Student: A leucine on a strand near the target's N-terminus faces our 71-residue helical minibinder. The target is an N-acetyltransferase from Candidatus Phosphoribacter hodrii.

Target sequence: MTDVLVRPAIPSDALGIAAIYDAAVLHSVATFEDTPPGPERWLDKLAHSGMGDHVVVAVDPSAPDGDGDVEHVVGFAYSSAFRPRAAYRFTREWSVYVTEGARGRGVGGSLYAAVEALCRADGIRVIIGVVAQPNPASNALHERLGFRAAGELDGVGFKFDRWLGIRFYQRDLA

Starting binder: DKKLEYWLEPVDIVEASVDKAMKRGASEEKILKFIKRFMKFVKAAGADSDEVIKKIEKVEKKVKEYYKKKQ

The two are predicted to dock like this:
């Protein structure tokens, strides 16, 4: 039974978030970023978030705290601009990352629910997921959350000496 | 005005997560510790209006009542 607890991220979470994200950068296609940005990326995002931009964490209250009573992050999610031009401002892209040991316990869905609720409060109308392919786990998650497949682009990313496609998923909040 | 509503929504996120954890049998002690840490963050961020504080305290009260019934 998973008893993770979800809350908005705070600055002390930046190291735990970075550990998860940077592993995904180095070892997966879940992000097309190829150089780990480290914790400064997440400190900067927290300091400069606007309306519709949220970072949430799932913490495991059963795990030992880190230095300074820092809670143990087992997953995180965030929303960000879908595209830079102003007409897109009511659409957000979201992403989620869950550690291997916490997968299969509904953590991704709990993180999404938090992102969605915060986005609704900001007046966001559409959430987009962009999923590198293949990724059966992320595809299944988006389907369970009520996203619809909204298109594919083939060969638009290059990582690990492979050409990679993406699938768009769309969820309308209005 | 939207900033006031924004500070209330983070408490709603926490409450929803706490409700789910209680129904799944999570430890009262660990849930209360999580809520107390969230309260500390809210105060440190300067987001501790009377309304936000009372809302967090209501979540704490709900947790204590839930586990009191399970004695």
């Amino acid at each position: 039974m998973t008893d993770v607890l979800v809350r908005p991220a705070i600055p002390s979470d930046a190291l735990g978030i970075a550990a998860i994200y940077d592993a995904a950068v180095l070892h997966s296609v879940a992000t097309f970023e190829d150089t780990p940005p480290g914790p400064e990326r997440w400190l900067d995002k927290l300091a400069h978030s606007g309306m519709g931009d949220h970072v949430v964490v799932a913490v495991d209250p059963s795990a030992p705290d880190g230095d300074g009573d820092v809670e143990h992050v087992v997953g995180f999610a965030y929303s960000s601009a879908f595209r830079p031009r102003a007409a897109y401002r009511f659409t957000r892209e979201w992403s989620v990352y869950v550690t291997e040991g916490a997968r299969g316990r509904g953590v991704g869905g709990s993180l999404y629910a938090a992102v969605e609720a915060l986005c609704r409060a900001d007046g966001i109308r559409v959430i987009i997921g962009v999923v590198a392919q293949p990724n059966p786990a992320s595809n299944a998650l988006h389907e369970r959350l009520g996203f619809r497949a909204a298109g594919e682009l083939d060969g638009v990313g290059f990582k690990f000496d492979r050409w990679l496609g993406i699938r768009f998923y769309q969820r309308d909040l209005a | 005005d939207k900033k006031l509503e924004y500070w209330l929504e983070p408490v709603d996120i926490v409450e929803a997560s706490v409700d789910k954890a209680m129904k799944r049998g999570a430890s009262e002690e660990k849930i209360l510790k999580f809520i107390k840490r969230f309260m500390k963050f809210v105060k440190a961020a300067g987001a501790d209006s009377d309304e936000v504080i009372k809302k967090i305290e209501k979540v704490e009260k709900k947790v204590k009542e839930y586990y009191k019934k399970k004695q």

Tutor: That is the target's L5. Every structure and binding outcome here is a computer prediction, with nothing measured. Each step makes substitutions in the reference, the best binder so far, and is judged against it.

Student: The binder's F34, on helix 2, rests against target L5, R7 and V59. True or false: F34T is predicted to bind less tightly.

Tutor: True, by a wide margin. Threonine keeps L5 and hydrogen-bonds to target E71, but loses R7 and V59. In this design, the polar contact apparently cannot replace the ring's packing.

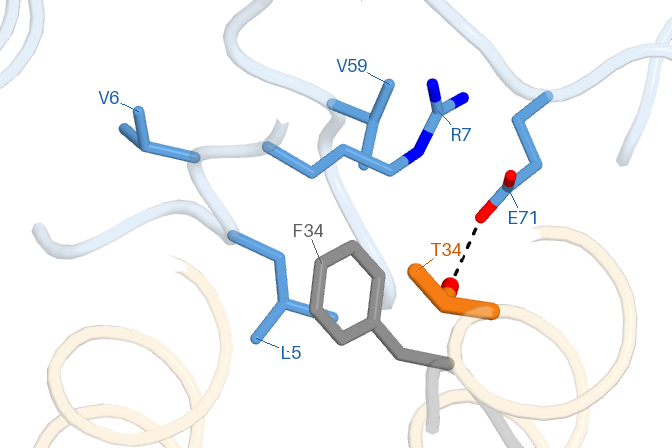
F34T beside target L5, R7, V59 and E71, with the old side chain gray, the new one orange and target residues blue. Only one of the repeated predictions is pictured each time, with dashes for its possible hydrogen bonds; only those that persist from model to model count as bonds in the text.

Student: On helix 1, Y6 touches target H54, and R24 grazes target T2 and R105. Is Y6F+R24K likely to harm binding?

Tutor: Yes, harm is predicted. F6 only brushes target D122, and K24 skims T2 and D3. Losing H54 may matter, but the two substitutions cannot be separated.

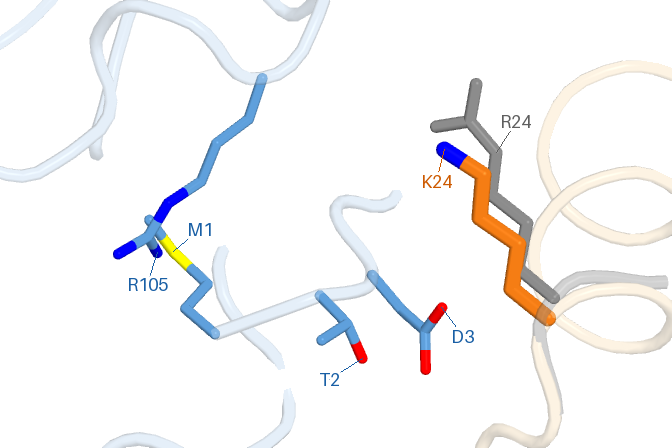
R24K beside target T2, D3 and R105.

Student: The binder's K20 hydrogen-bonds to target S110. How would you describe the impact of K20I?

Tutor: Negative, the prediction says. Isoleucine's side chain cannot hydrogen-bond and finds no lasting contact instead, which probably explains it.

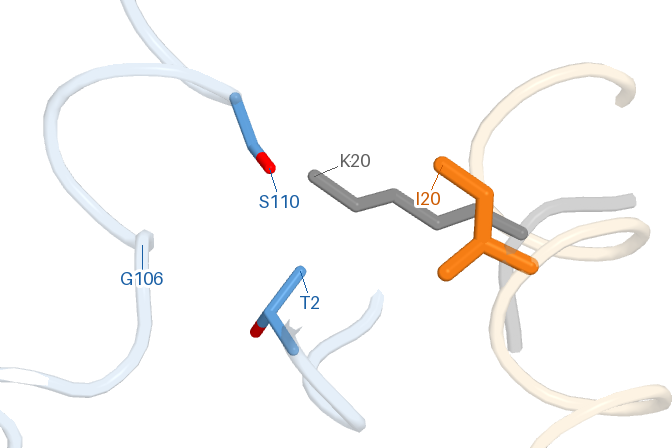
K20I beside target T2, G106 and S110.

Student: P10, within helix 1, lies against target P8 and L118. Which way does predicted affinity move with P10L?

Tutor: Upward, making this the reference. Leucine meets target A114 and L118, and the pose shifts: binder K3 reaches A121 and Y6 reaches R120 and A121, while binder E9, I13 and V14 give up contacts. Leucine plausibly suits this nonpolar face, and removing proline may steady the helix.

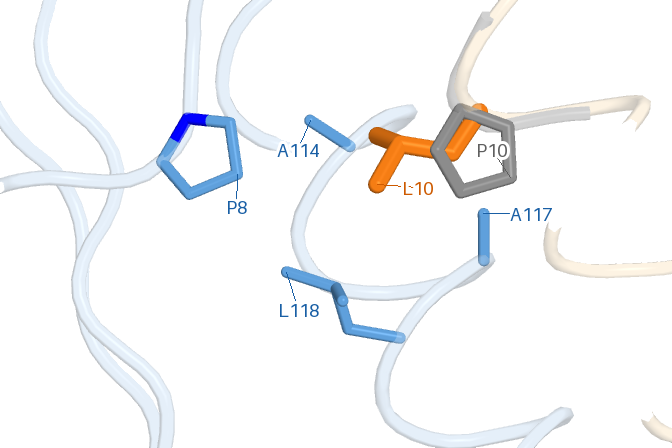
P10L, with the old binder laid onto the new pose, beside target P8, A114, A117 and L118.

Student: The binder's S17 touches target L5 and V6, hydrogen-bonding to the V6 backbone. Is S17T predicted to bind more strongly?

Tutor: Yes, it appears so, and it becomes the reference. Threonine keeps those contacts, and binder K30 now touches target D65. The added methyl may improve the fit while the hydroxyl still holds the strand.

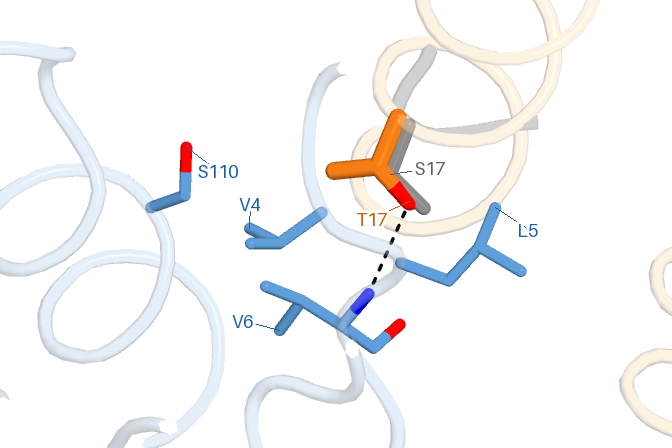
S17T beside target V4, L5, V6 and S110.

Student: Quick question: the binder's A21 sits against target L5, so does A21V improve modelled binding?

Tutor: No, it stays about the same, and alanine remains. Valine adds target D3, V4 and P61, but binder R24 loses its packing with T2, and K30 with D65, perhaps cancelling the gain.

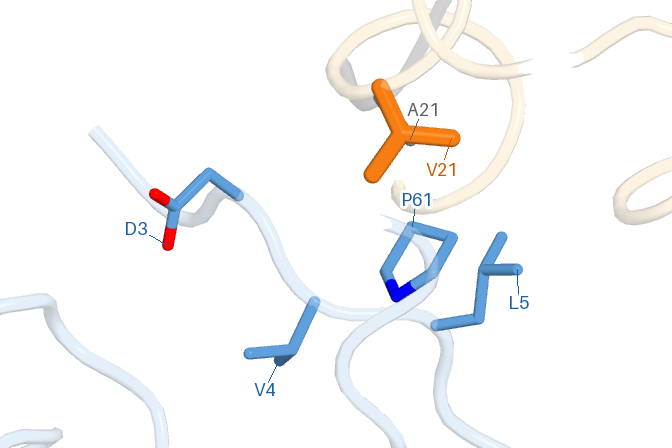
A21V beside target D3, V4, L5 and P61.

Student: The binder's R24 now touches target T2 and salt-bridges to D3, while F34 covers L5, V6, R7 and V59. True or false: R24S+F34T is predicted to bind less tightly.

Tutor: False; predicted binding is tighter, and both join the reference. S24 touches T2 and D3 and hydrogen-bonds to the D3 backbone, while T34 keeps L5 and R7. Binder L10, I31 and K33 gain target A117, L5 and E71, respectively. Since F34T alone hurt the starting design, its effect may depend on its surroundings. R24S has no separate test, so the credit belongs to the pair.

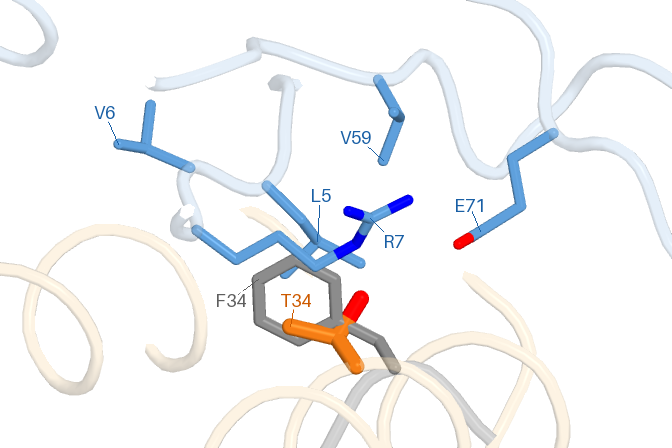
F34T beside target L5, V6, R7, V59 and E71.

Student: The binder's K3 touches target A121. Is K3R likely to be harmful?

Tutor: No, it is predicted neutral, and lysine stays. Arginine touches the same alanine, which offers neither side chain a charged partner.

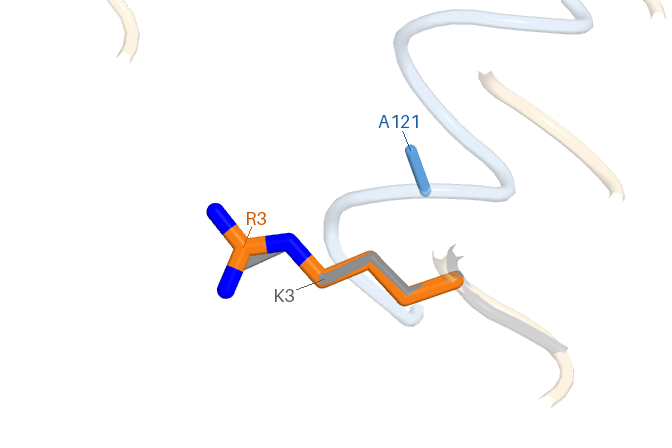
K3R beside target A121.

Student: The binder's I13 meets target A113 and A114; K33 salt-bridges to target D65 and D69 and touches E71. What is the expected impact of I13V+K33R?

Tutor: Negligible, most likely, so neither is kept. Valine retains both alanines, and arginine bridges to D65 and E71, while binder R37 loses its D69 bridge. The charges seem mostly to trade partners along this acidic loop.

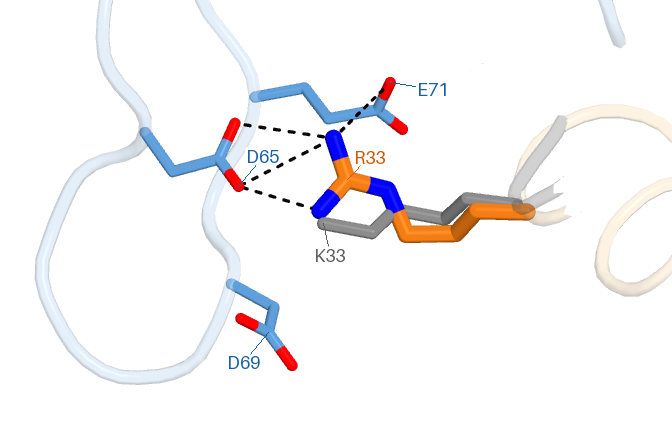
K33R beside target D65, D69 and E71.

Student: The binder's T17 lies against target L5 and V6 and bonds to the V6 backbone. Where does computed affinity go with T17Y?

Tutor: Sharply downward. The variant cannot be placed reliably, so its contacts are unknown. Tyrosine is probably too long for a spot that suits serine and threonine.

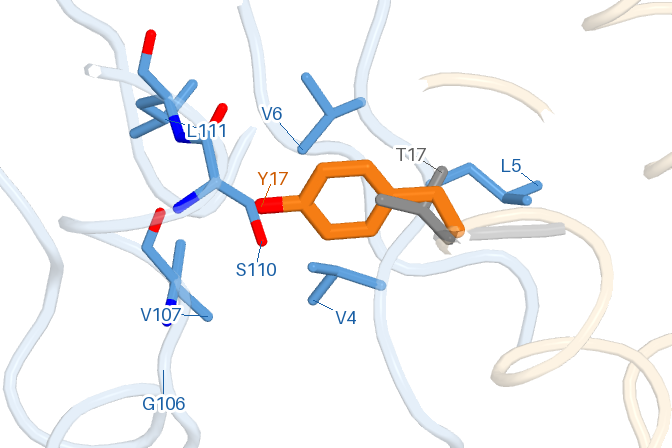
T17Y, laid onto the earlier design's pose, beside target L5, V6, V107, S110 and L111.

Student: The binder's Y6 leans on target R120 and A121. Is Y6G predicted to bind more strongly?

Tutor: No, it appears comparable, and tyrosine stays. Glycine only grazes that helix, and binder K3 loses A121. However, binder E9 gains target A117 and a salt bridge to R120, which may compensate.

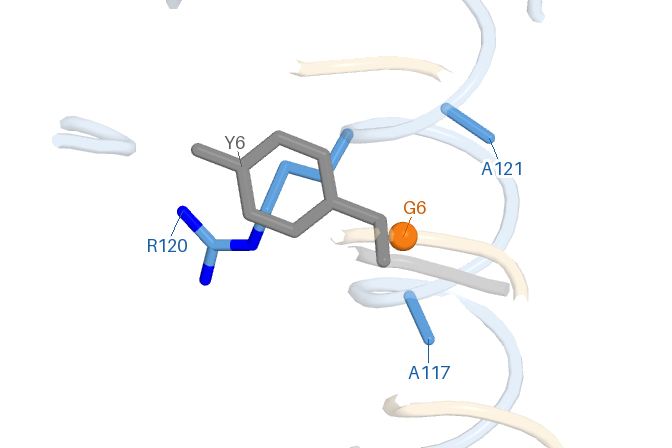
Y6G beside target A117, R120 and A121.

Student: The binder's R37 touches target R7 and I10, salt-bridges to D69 and E71, and bonds to the D69 backbone. Does R37H improve predicted binding?

Tutor: No, it is about level, so arginine stays. Histidine keeps only R7 and I10. Less repulsion from target R7, and a new bond from binder K33 to the D69 backbone, may offset the lost bridges.

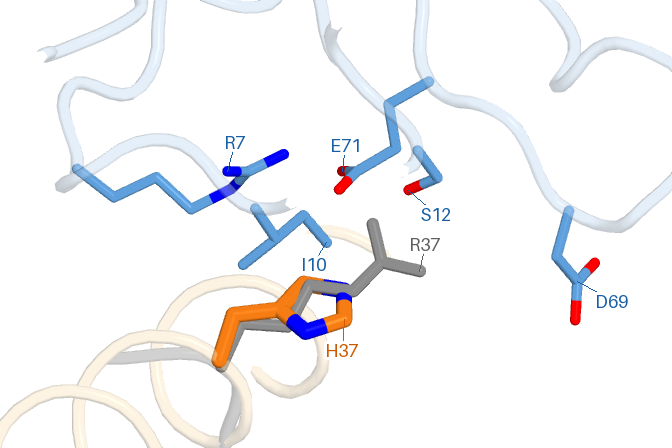
R37H beside target R7, I10, D69 and E71.

Student: The binder's K30 hydrogen-bonds to the backbones of target P61 and A63 and salt-bridges to D65. True or false: K30F is predicted to bind less tightly.

Tutor: True. The ring spreads over target L5, V59, D60, P61, D65 and E71, but makes none of those polar bonds, and binder I31 loses L5. This acidic loop seems to prefer an amine to broader nonpolar contact.

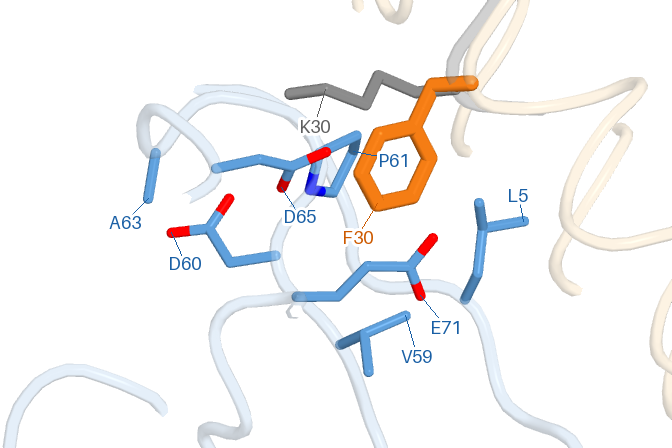
K30F beside target L5, V59, P61, A63 and D65.

Student: The binder's K3 touches target A121, and S24 nestles against T2 and D3, bonding to the latter's backbone. Is K3H+S24E likely to be harmful?

Tutor: Yes, a large loss is predicted, with no trustworthy placement. Glutamate could forfeit that bond and repel D3, though K3H may share the blame.

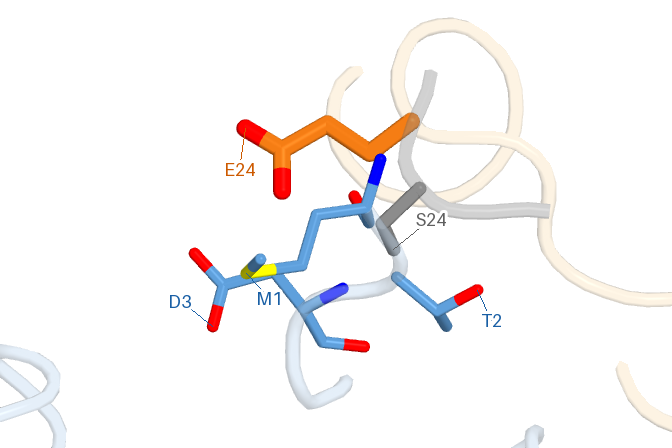
S24E beside target M1, T2 and D3.

Student: Back to the binder's A21, against target L5. How would you describe the impact of A21G?

Tutor: Strongly negative, by prediction. Glycine hardly reaches L5, the pose shifts, and binder V18 loses L5 too. Since alanine and valine both serve, the position probably needs at least a methyl, for packing or helix stability.

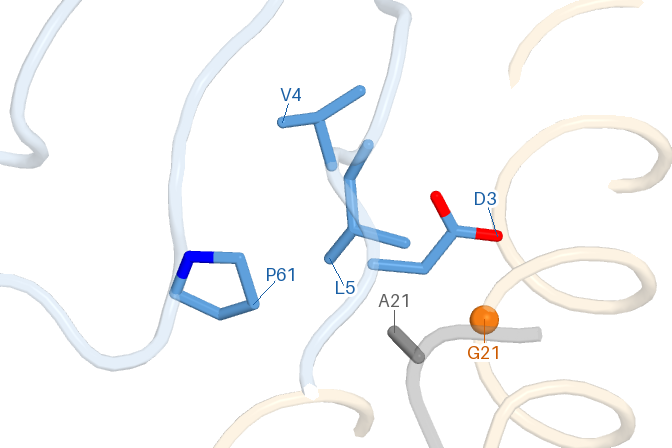
A21G beside target D3, V4, L5 and P61.

Student: A26, in the binder's loop, touches target P61. Which direction does predicted affinity take with A26E?

Tutor: Steeply downward. No dependable pose emerges to explain it, but a larger, negative side chain may fit poorly beside P61 and the target's acidic D60.

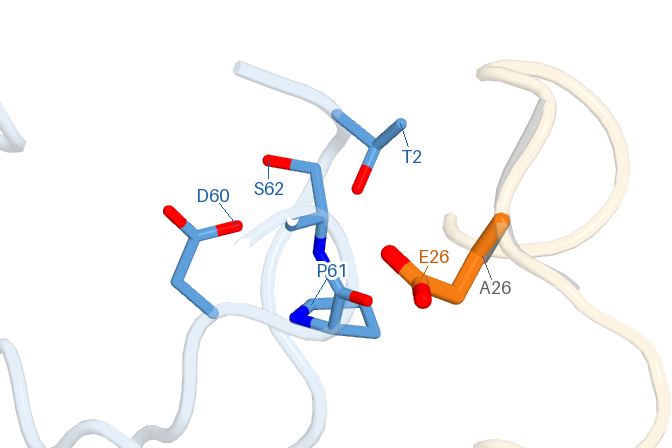
A26E, laid onto the earlier design's pose, beside target T2, D60, P61 and S62.

Student: The binder's W7 covers target L118 and A121. Is W7Y predicted to bind more strongly?

Tutor: No, it looks comparable, and tryptophan stays. Tyrosine covers the same residues, although binder K3 loses A121. Either ring seems adequate.

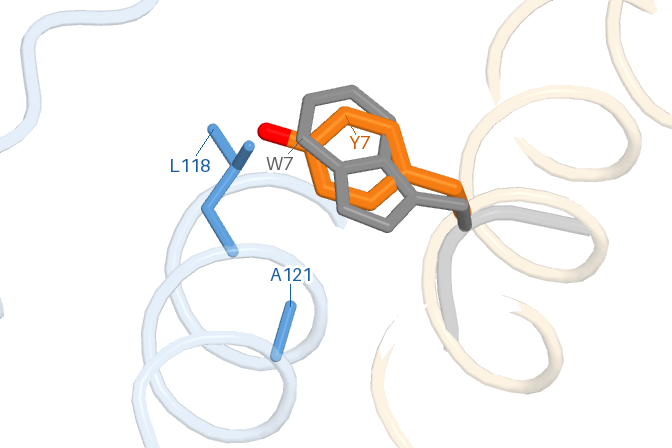
W7Y beside target L118 and A121.

Student: Quick question: with the binder's I13 against target A113 and A114, does I13V alone improve modelled binding?

Tutor: No, it stays about the same, and the reference holds. Valine reaches both alanines, so isoleucine's extra carbon appears dispensable.

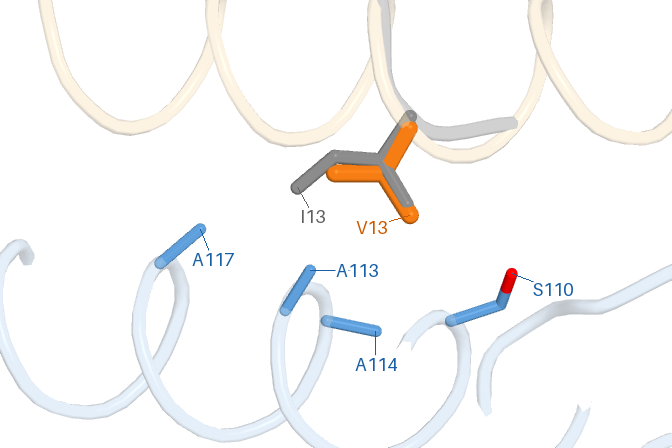
I13V beside target S110, A113, A114 and A117.

Student: Which design comes out best overall?

Tutor: P10L+S17T+R24S+F34T, predicted to bind far better than the start, with a confidently modelled interface.

Final binder: DKKLEYWLELVDIVEATVDKAMKSGASEEKILKTIKRFMKFVKAAGADSDEVIKKIEKVEKKVKEYYKKKQ

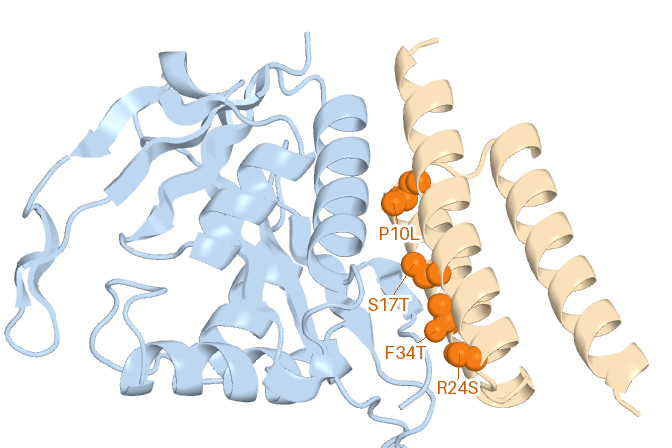
The whole final complex, with the target pale blue, the binder pale orange and side chains that differ from the start as orange spheres.

Student: So what does this target want from a binder?

Tutor: The predictions favor nonpolar packing along the target helix from A113 to A121: leucine at binder position 10, an aromatic at 7, and isoleucine or valine at 13. Along the target's T2 to V6, they favor compact side chains: threonine at 17 bonding to the backbone, alanine or valine at 21 against L5, and serine at 24, adopted together with threonine at 34. Lysine is preferred at 20, and at 30 facing the acidic loop. Binder positions 33 and 37 also engage that loop but, like 3 and 6, tolerate some change.

They argue against a bulky ring at 17, glycine at 21, glutamate at 26 and possibly 24, and nonpolar replacements for K20 or K30. Removing the ring at 34 is costly in the starting design, so judge that substitution together with its surroundings.